# A strand-and-helix interface with a Bifidobacteriaceae arginine repressor

The binder covers an exposed β-sheet edge on the arginine repressor from Bifidobacteriaceae, together with the adjoining sheet face and part of a neighbouring helix.

Target: MNEGIPTTRAARLRIVERLITHNIIESQQQLVHLLAREGIQVTQATLSRDLDDLKASKVRLPSGVFAYSVASDDQHAAVGPHYIDDVMAEKVRQRIEQQLAKVISGLITEVVCAQNLVVIHTPPGAAQYVASAIDKQPLDNVAGTIAGDDTVMMITTDNEAAEEKMDWLVSIASDAR

Starting 71-residue minibinder: MYVRFSRLSREKVRELLRAFYEFVEEHPEITAVNISVYPDGDRLELYINVFDELPPEVERELMRLFVRIMQ

Computed backbone of the complex, before any changes:
Amino acid sequence: MNEGIPTTRAARLRIVERLITHNIIESQQQLVHLLAREGIQVTQATLSRDLDDLKASKVRLPSGVFAYSVASDDQHAAVGPHYIDDVMAEKVRQRIEQQLAKVISGLITEVVCAQNLVVIHTPPGAAQYVASAIDKQPLDNVAGTIAGDDTVMMITTDNEAAEEKMDWLVSIASDAR
Amino acid sequence: MYVRFSRLSREKVRELLRAFYEFVEEHPEITAVNISVYPDGDRLELYINVFDELPPEVERELMRLFVRIMQ
């Protein structure tokens, strides 16, 4: 008898989509296991229907591994980051950085550096959106991010990385104006 | 509140989660939480989402808690 937390279908679908977008998921059994760790109990039959509703499919990664991927409705999401050669990977990075600039344009009001912390100020309610957009970049030397209502704290591995990330954020925000 | 940490040892994940659970015990207004731990090479990645709208002082206290452990 499962003691998992009840969840709506919509909430479950969001979690499934996040899991397959941020992880290499090779099987439905692996996904059932990950969902159980989040307190969500599903049968493989239910999960199979969820994946079908998300239009998720297995794609071959450059490593040769087949993993689940979700196609977006924006015309080019059939090509996700899961299946990219070196040249395509560079083009995807450039596109993601350009989209980051568009998303955070006008939303970062101040960026300051304190030791290995980058403190990013936003208007009320925007911090989590900004942090999510930053986290889509595969940034090196970033240990993590924390977002409240109007403040994002980026924790870097050392002070020099914090200054680099601050300069990078200022550059992106300025160029997108 | 949204929290993401990467390249964590198991011990660091335990420390973060212990501190978070102790914080939640002291703040009954926290009722809707998601915690996810994923592989990150030979390390771990941790997500914590608090869906409740927290008083600003509680939010800042929780932010400081995480910063203190990770800094």

All structures and outcomes described here are model predictions, not experimental results.

The binder's first strand pairs with the target's edge strand through backbone hydrogen bonds to A143, T145 and A147. Its second helix lies over the largely hydrophobic patch of target L117, I146, T151, M153 and I155. Each mutant is compared with its parent, the best design up to that point. Residues belong to the binder unless assigned to the target.

## The paired strand and target D135

Next to the parent, the M1L/Y2Q/R4A/F66M mutant is predicted to bind far worse. It has no reliable bound model and is set aside. In the parent, M1 and F66 rest on target I146, Y2 touches target Q128, A131 and A147, and both Y2 and R4 make polar bonds to target D135. Losing that aromatic surface and positive charge plausibly hurts, although the edits cannot be separated.

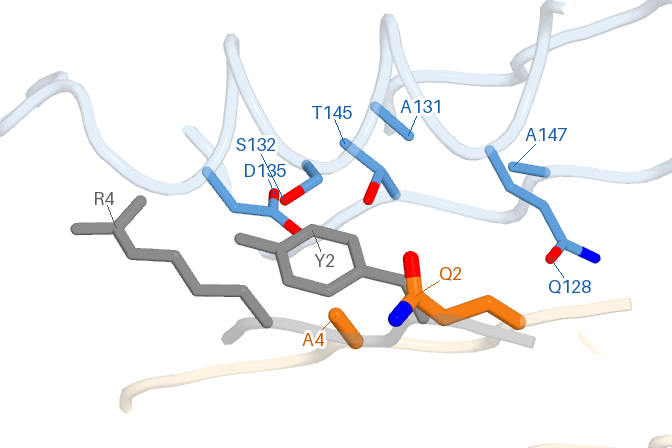
Y2Q and R4A near target Q128, A131 and D135, with old side chains gray, new ones orange and target residues blue. Only one of the repeated predictions is pictured each time, with dashes for its possible hydrogen bonds; the description keeps to bonds found in a majority of the models.

The model suggests that R4F/F5E/Y38W leaves affinity far lower than before. No dependable placement emerges, and the parent stays. Phenylalanine cannot replace the R4 salt bridge to target D135, while glutamate puts a charge where F5 lies against target G144, I146 and I155. Both are likely liabilities; Y38 has no consistent target contact to lose.

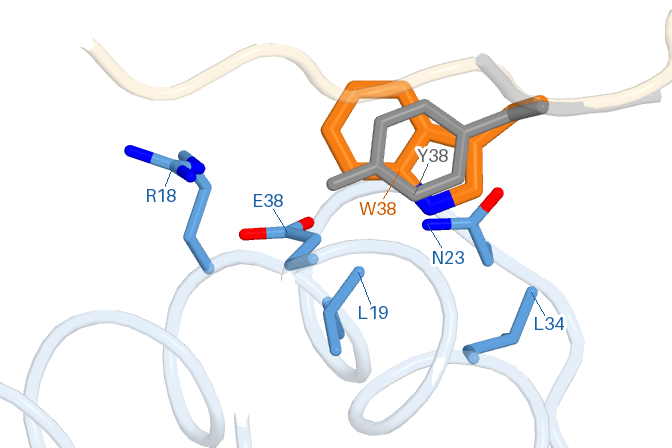
Y38W overlaid on the parent's pose, with target R18, L19, N23, L34 and E38.

As a result of S6D/I35L/F66M, predicted affinity decreases. The mutant's placement is uncertain, and its edits are dropped. In the parent, S6 bonds to target A143 through its backbone, F66 covers target I146, and I35 makes no lasting contact. Aspartate may suit this nonpolar edge poorly, or methionine may cover I146 less well than a ring.

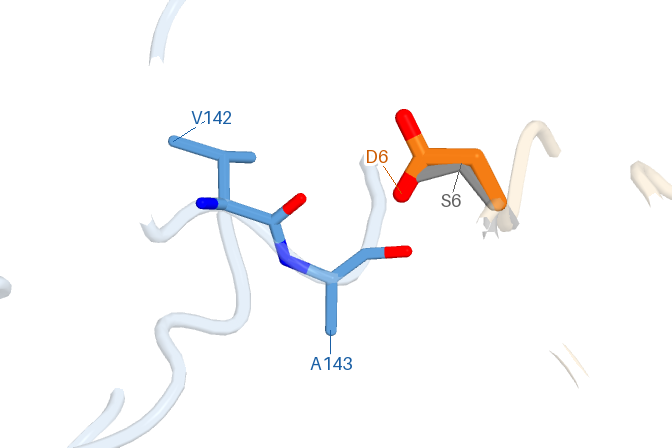
S6D overlaid on the parent's pose, beside target V142 and A143.

With R4Q alone, predicted affinity is lost relative to the parent, which is retained. The model cannot place this mutant with confidence. Glutamine is long and polar and could keep the backbone bond to target T145, but it cannot form a salt bridge with target D135. The single edit therefore suggests that the charge matters.

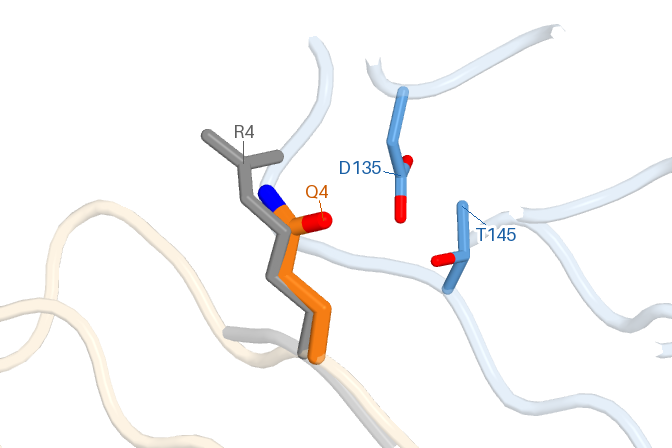
R4Q overlaid on the parent's pose, with target D135 and T145.

## The binder's first and second strands

In silico, the S36E mutant's affinity improves over the parent's, and it becomes the new parent. Neither serine nor glutamate at this second-strand position touches the target consistently. The binder shifts its position, but the contacts do not explain the gain.

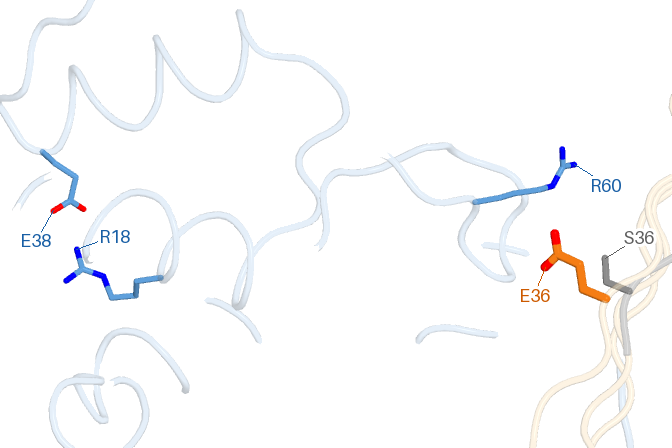
S36E with target R18, E38 and R60.

The binder bearing M1S/R4Q/F5R is predicted to engage the target far less tightly than the parent does. It yields no trustworthy complex and is discarded. The mutant repeats the unfavorable R4Q, shortens the M1 side chain that meets target I146, and replaces the F5 ring with a charge beside target I146 and I155. Weakened polar and hydrophobic contacts may combine here.

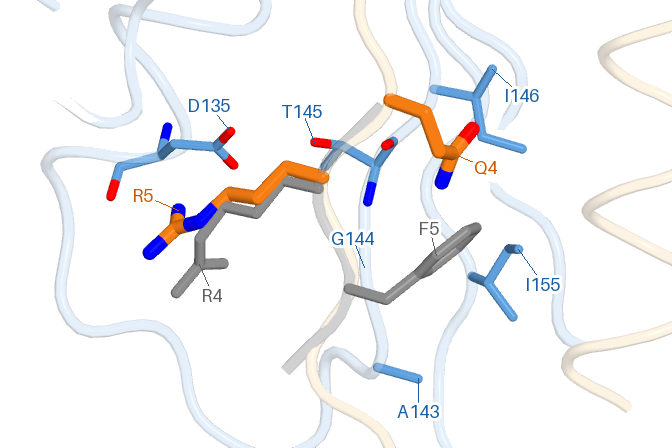
F5R and R4Q overlaid on the parent's pose, with target D135, I146 and I155.

Compared with the parent, F5L/S6W/Y38E is predicted to bind better, and all three edits are carried forward. W6 keeps the backbone bond to target A143 and adds packing against target V142, A143 and G144. L5 only grazes target A143, G144 and I155, and position 38 still has no stable contact. As the binder shifts, Y2 loses its packing on target A131 and A147 and its hydrogen bond to target D135. The broad tryptophan ring, well suited to small and nonpolar neighbours, may outweigh these losses, although it is not tested alone.

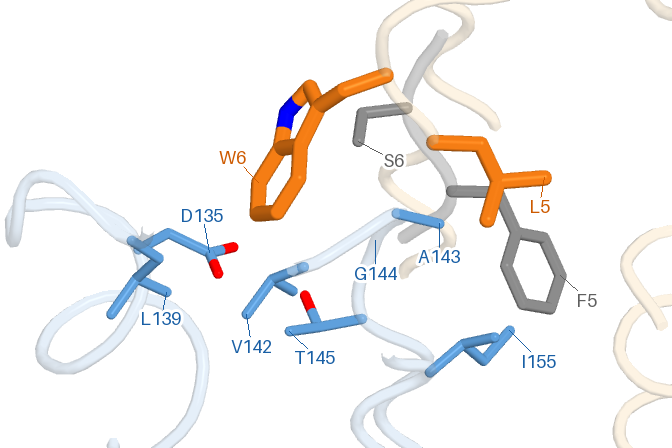
S6W and F5L with target D135, L139, V142, A143, G144 and I155.

## The strand positions facing the target helix

The model puts the affinity of Y2R/L5E/Q71N far below the parent's. Its binding geometry is unresolved, and the parent stands. The edits remove the ring that meets target Q128, again put a charge at position 5, and shorten the amide that hydrogen-bonds to target N116. The cost of burying glutamate is one plausible cause.

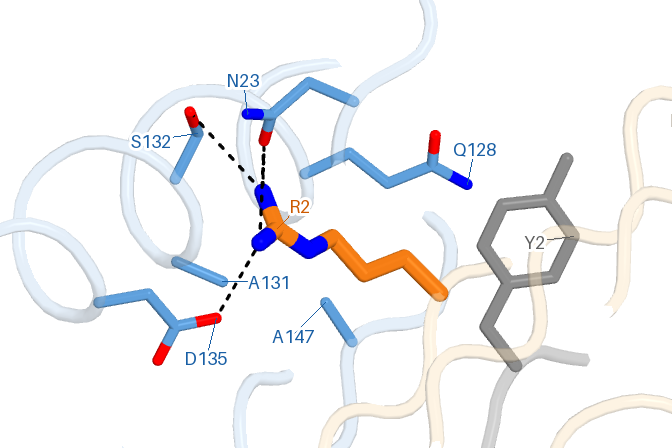
Y2R with target Q128, A131, S132, D135 and A147.

As a result of Y2S/A32S/E53R, computed affinity increases, making this mutant the parent. S2 gives up the tyrosine's contact with target Q128 but keeps the backbone bond to target A147. Loop positions 32 and 53 have no persistent target contact before or after, and the binder repositions. The contacts leave the gain unexplained, but the tyrosine ring appears dispensable in this background.

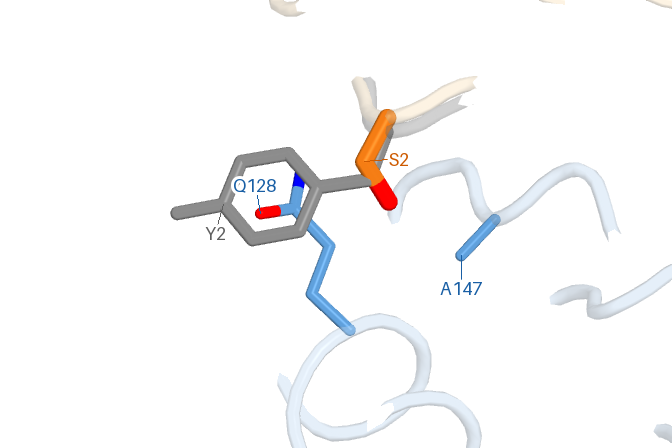
Y2S beside target Q128 and A147.

With S2D/R7K/M63K, much predicted affinity is lost. No convincing bound arrangement is found, and the edits are not kept. In the parent, S2 pairs with target A147, R7 hydrogen-bonds to the backbone of target V142, and M63 lies across target I146, G148, T151 and M153. Lysine brings a charge to that largely nonpolar patch, a likely penalty, although the other edits may contribute.

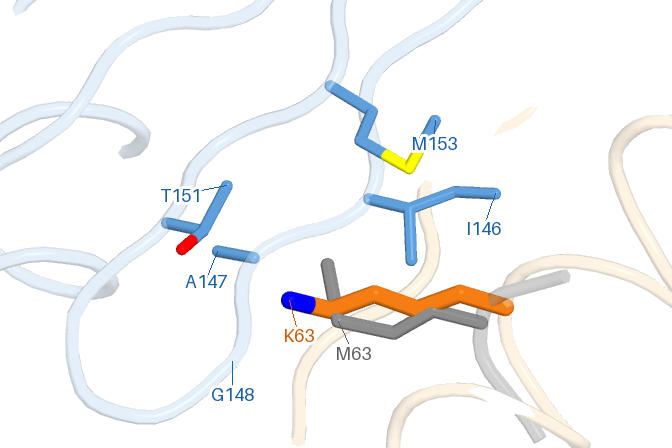
M63K with target I146, A147, G148, T151 and M153.

In silico, S2A/Y21G/F51Y/E57R improves on the parent's affinity and replaces it. A2 retains the backbone bond to target A147 and restores packing against target Q128 with just a methyl group. Positions 21, 51 and 57 form no regular target contacts in either design. The new packing may help, but the binder also moves, and no single edit can be credited.

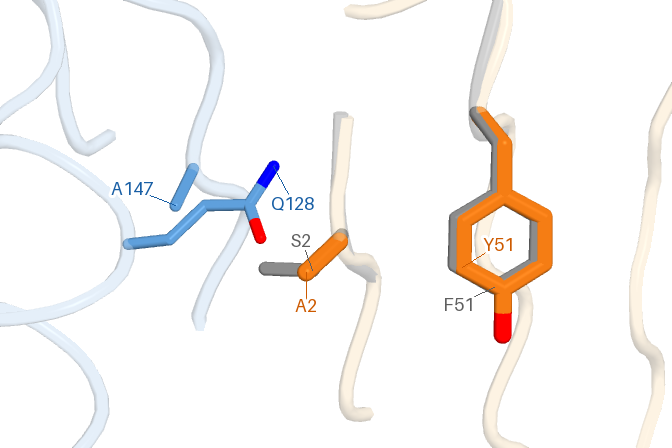
S2A and F51Y, with the parent overlaid on the new pose and target Q128 and A147 shown.

The binder bearing A2Y/W6P/T31D is expected to engage the target less tightly than the parent, which stays. In a shifted complex, Y2 recovers its original contacts, including the hydrogen bond to target D135, and M70 gains contact with target A143. However, the parent's W6 spans target D135, L139, V142, A143 and G144, whereas P6 touches only A143. Proline also lacks a backbone NH, and the hydrogen bond to A143 disappears. Position 31 remains without steady contact. The losses at position 6 probably outweigh the gains elsewhere.

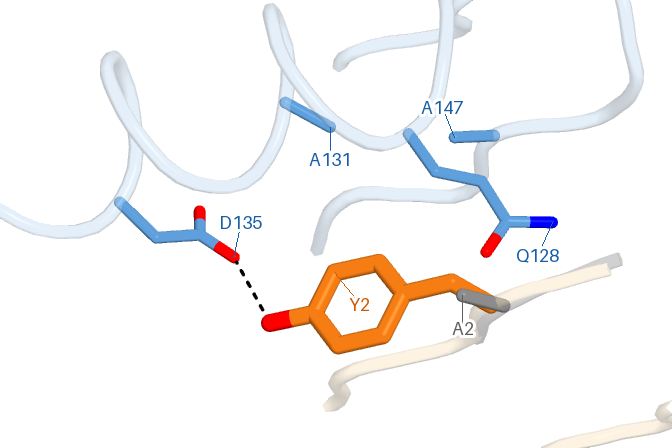
A2Y with target Q128, A131, D135 and A147.

Next to the parent, the R4L mutant is predicted to bind far worse and is rejected. Leucine still packs against target D135 and keeps the backbone bond to target T145, but the salt bridge is gone. The binder shifts, and W6 also loses contact with D135. Together with R4Q, this suggests that neither a neutral polar group nor hydrophobic bulk can replace arginine's positive charge.

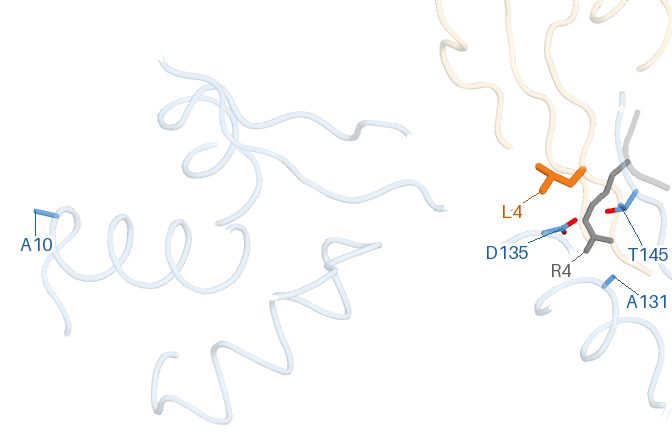
R4L with target A10, A131, D135 and T145.

## The second helix and the C-terminus

The model suggests that L5V/M63Q/Q71N leaves affinity far lower than before. The complex cannot be modelled reliably, and the parent is kept. Valine shortens the side chain touching target G144, and asparagine may not reach target N116 as Q71 does. Glutamine resembles M63 in length but presents a polar amide to target I146 and M153, which may be unfavorable.

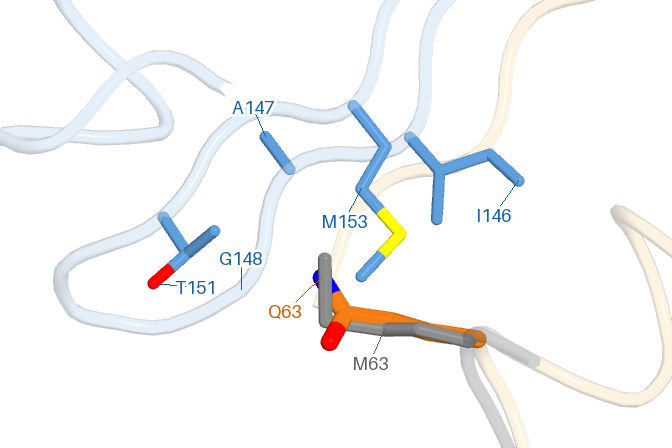
M63Q with target I146, A147, G148, T151 and M153.

As a result of E38I/Y47E/E59V, predicted affinity decreases, so these edits are left behind. E59 packs against target G148 and D149 and hydrogen-bonds to the D149 backbone, whereas V59 only brushes G148 in the shifted complex. Those contacts may be worth more than relieving the like-charge proximity of E59 to target D150. Positions 38 and 47 make no sustained contact in either design.

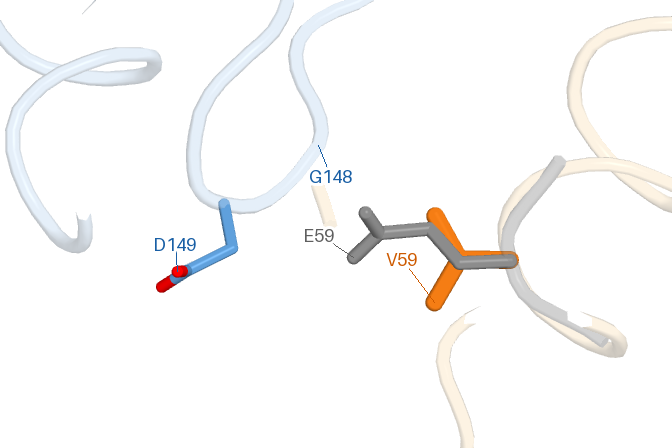
E59V beside target G148 and D149.

With E45D/Y47K/M63L/Q71Y, a large amount of predicted affinity is lost, and the parent remains. L63 touches only target I146, giving up G148, T151 and M153, perhaps because branched leucine lacks methionine's reach. Y71 preserves the hydrogen bond to target N116 and adds packing there, while positions 45 and 47 still lack stable contacts. The binder shifts, bringing M1 onto target I146 but breaking the R4 salt bridge. That break and the reduced coverage at position 63 are likely causes.

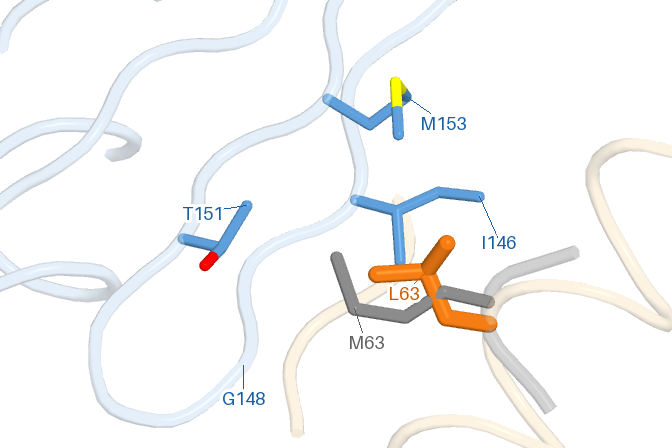
M63L with target I146, G148, T151 and M153.

## The complete interface

The best design overall is the S2A/Y21G/F51Y/E57R mutant. Relative to the start it carries Y2A/F5L/S6W/Y21G/A32S/S36E/Y38E/F51Y/E53R/E57R. It is predicted to bind far better than the start, with a confidently modelled interface.

Final binder: MAVRLWRLSREKVRELLRAFGEFVEEHPEITSVNIEVEPDGDRLELYINVYDRLPPRVERELMRLFVRIMQ

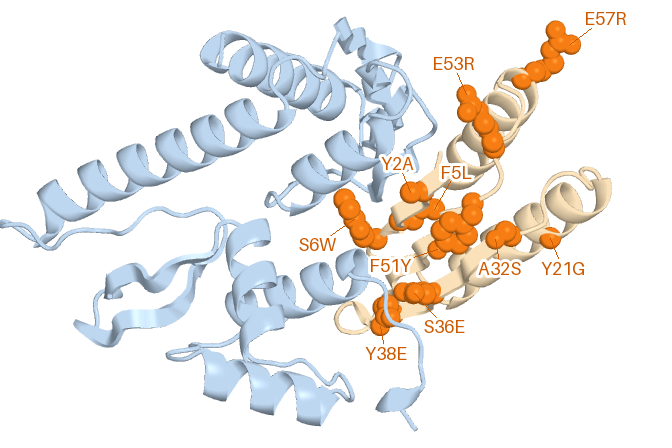
The final complex, with the target pale blue, the binder pale orange and side chains that differ from the start as orange spheres.

The predictions favor a strand whose positions 2, 4 and 6 pair with target A147, T145 and A143. The clearest requirement, supported by single edits, is R4 opposite target D135. Evidence for the other interface positions comes from combined edits or unchanged contacts. Position 2 can be small, position 5 suits a hydrophobe such as leucine, and position 6 appears to benefit from tryptophan over target L139, V142 and G144.

On the helix, the predictions favor flexible, nonpolar M63 across target I146, T151 and M153, with V3, F66, V67 and M70 completing the hydrophobic cover. Long polar side chains at the margins let E59 reach the target D149 backbone and Q71 reach target N116. The changes to avoid, as modelled, are neutralizing position 4, charging position 5, putting proline at position 6, shortening E59 to valine, and replacing M63 with a charged, polar or branched side chain.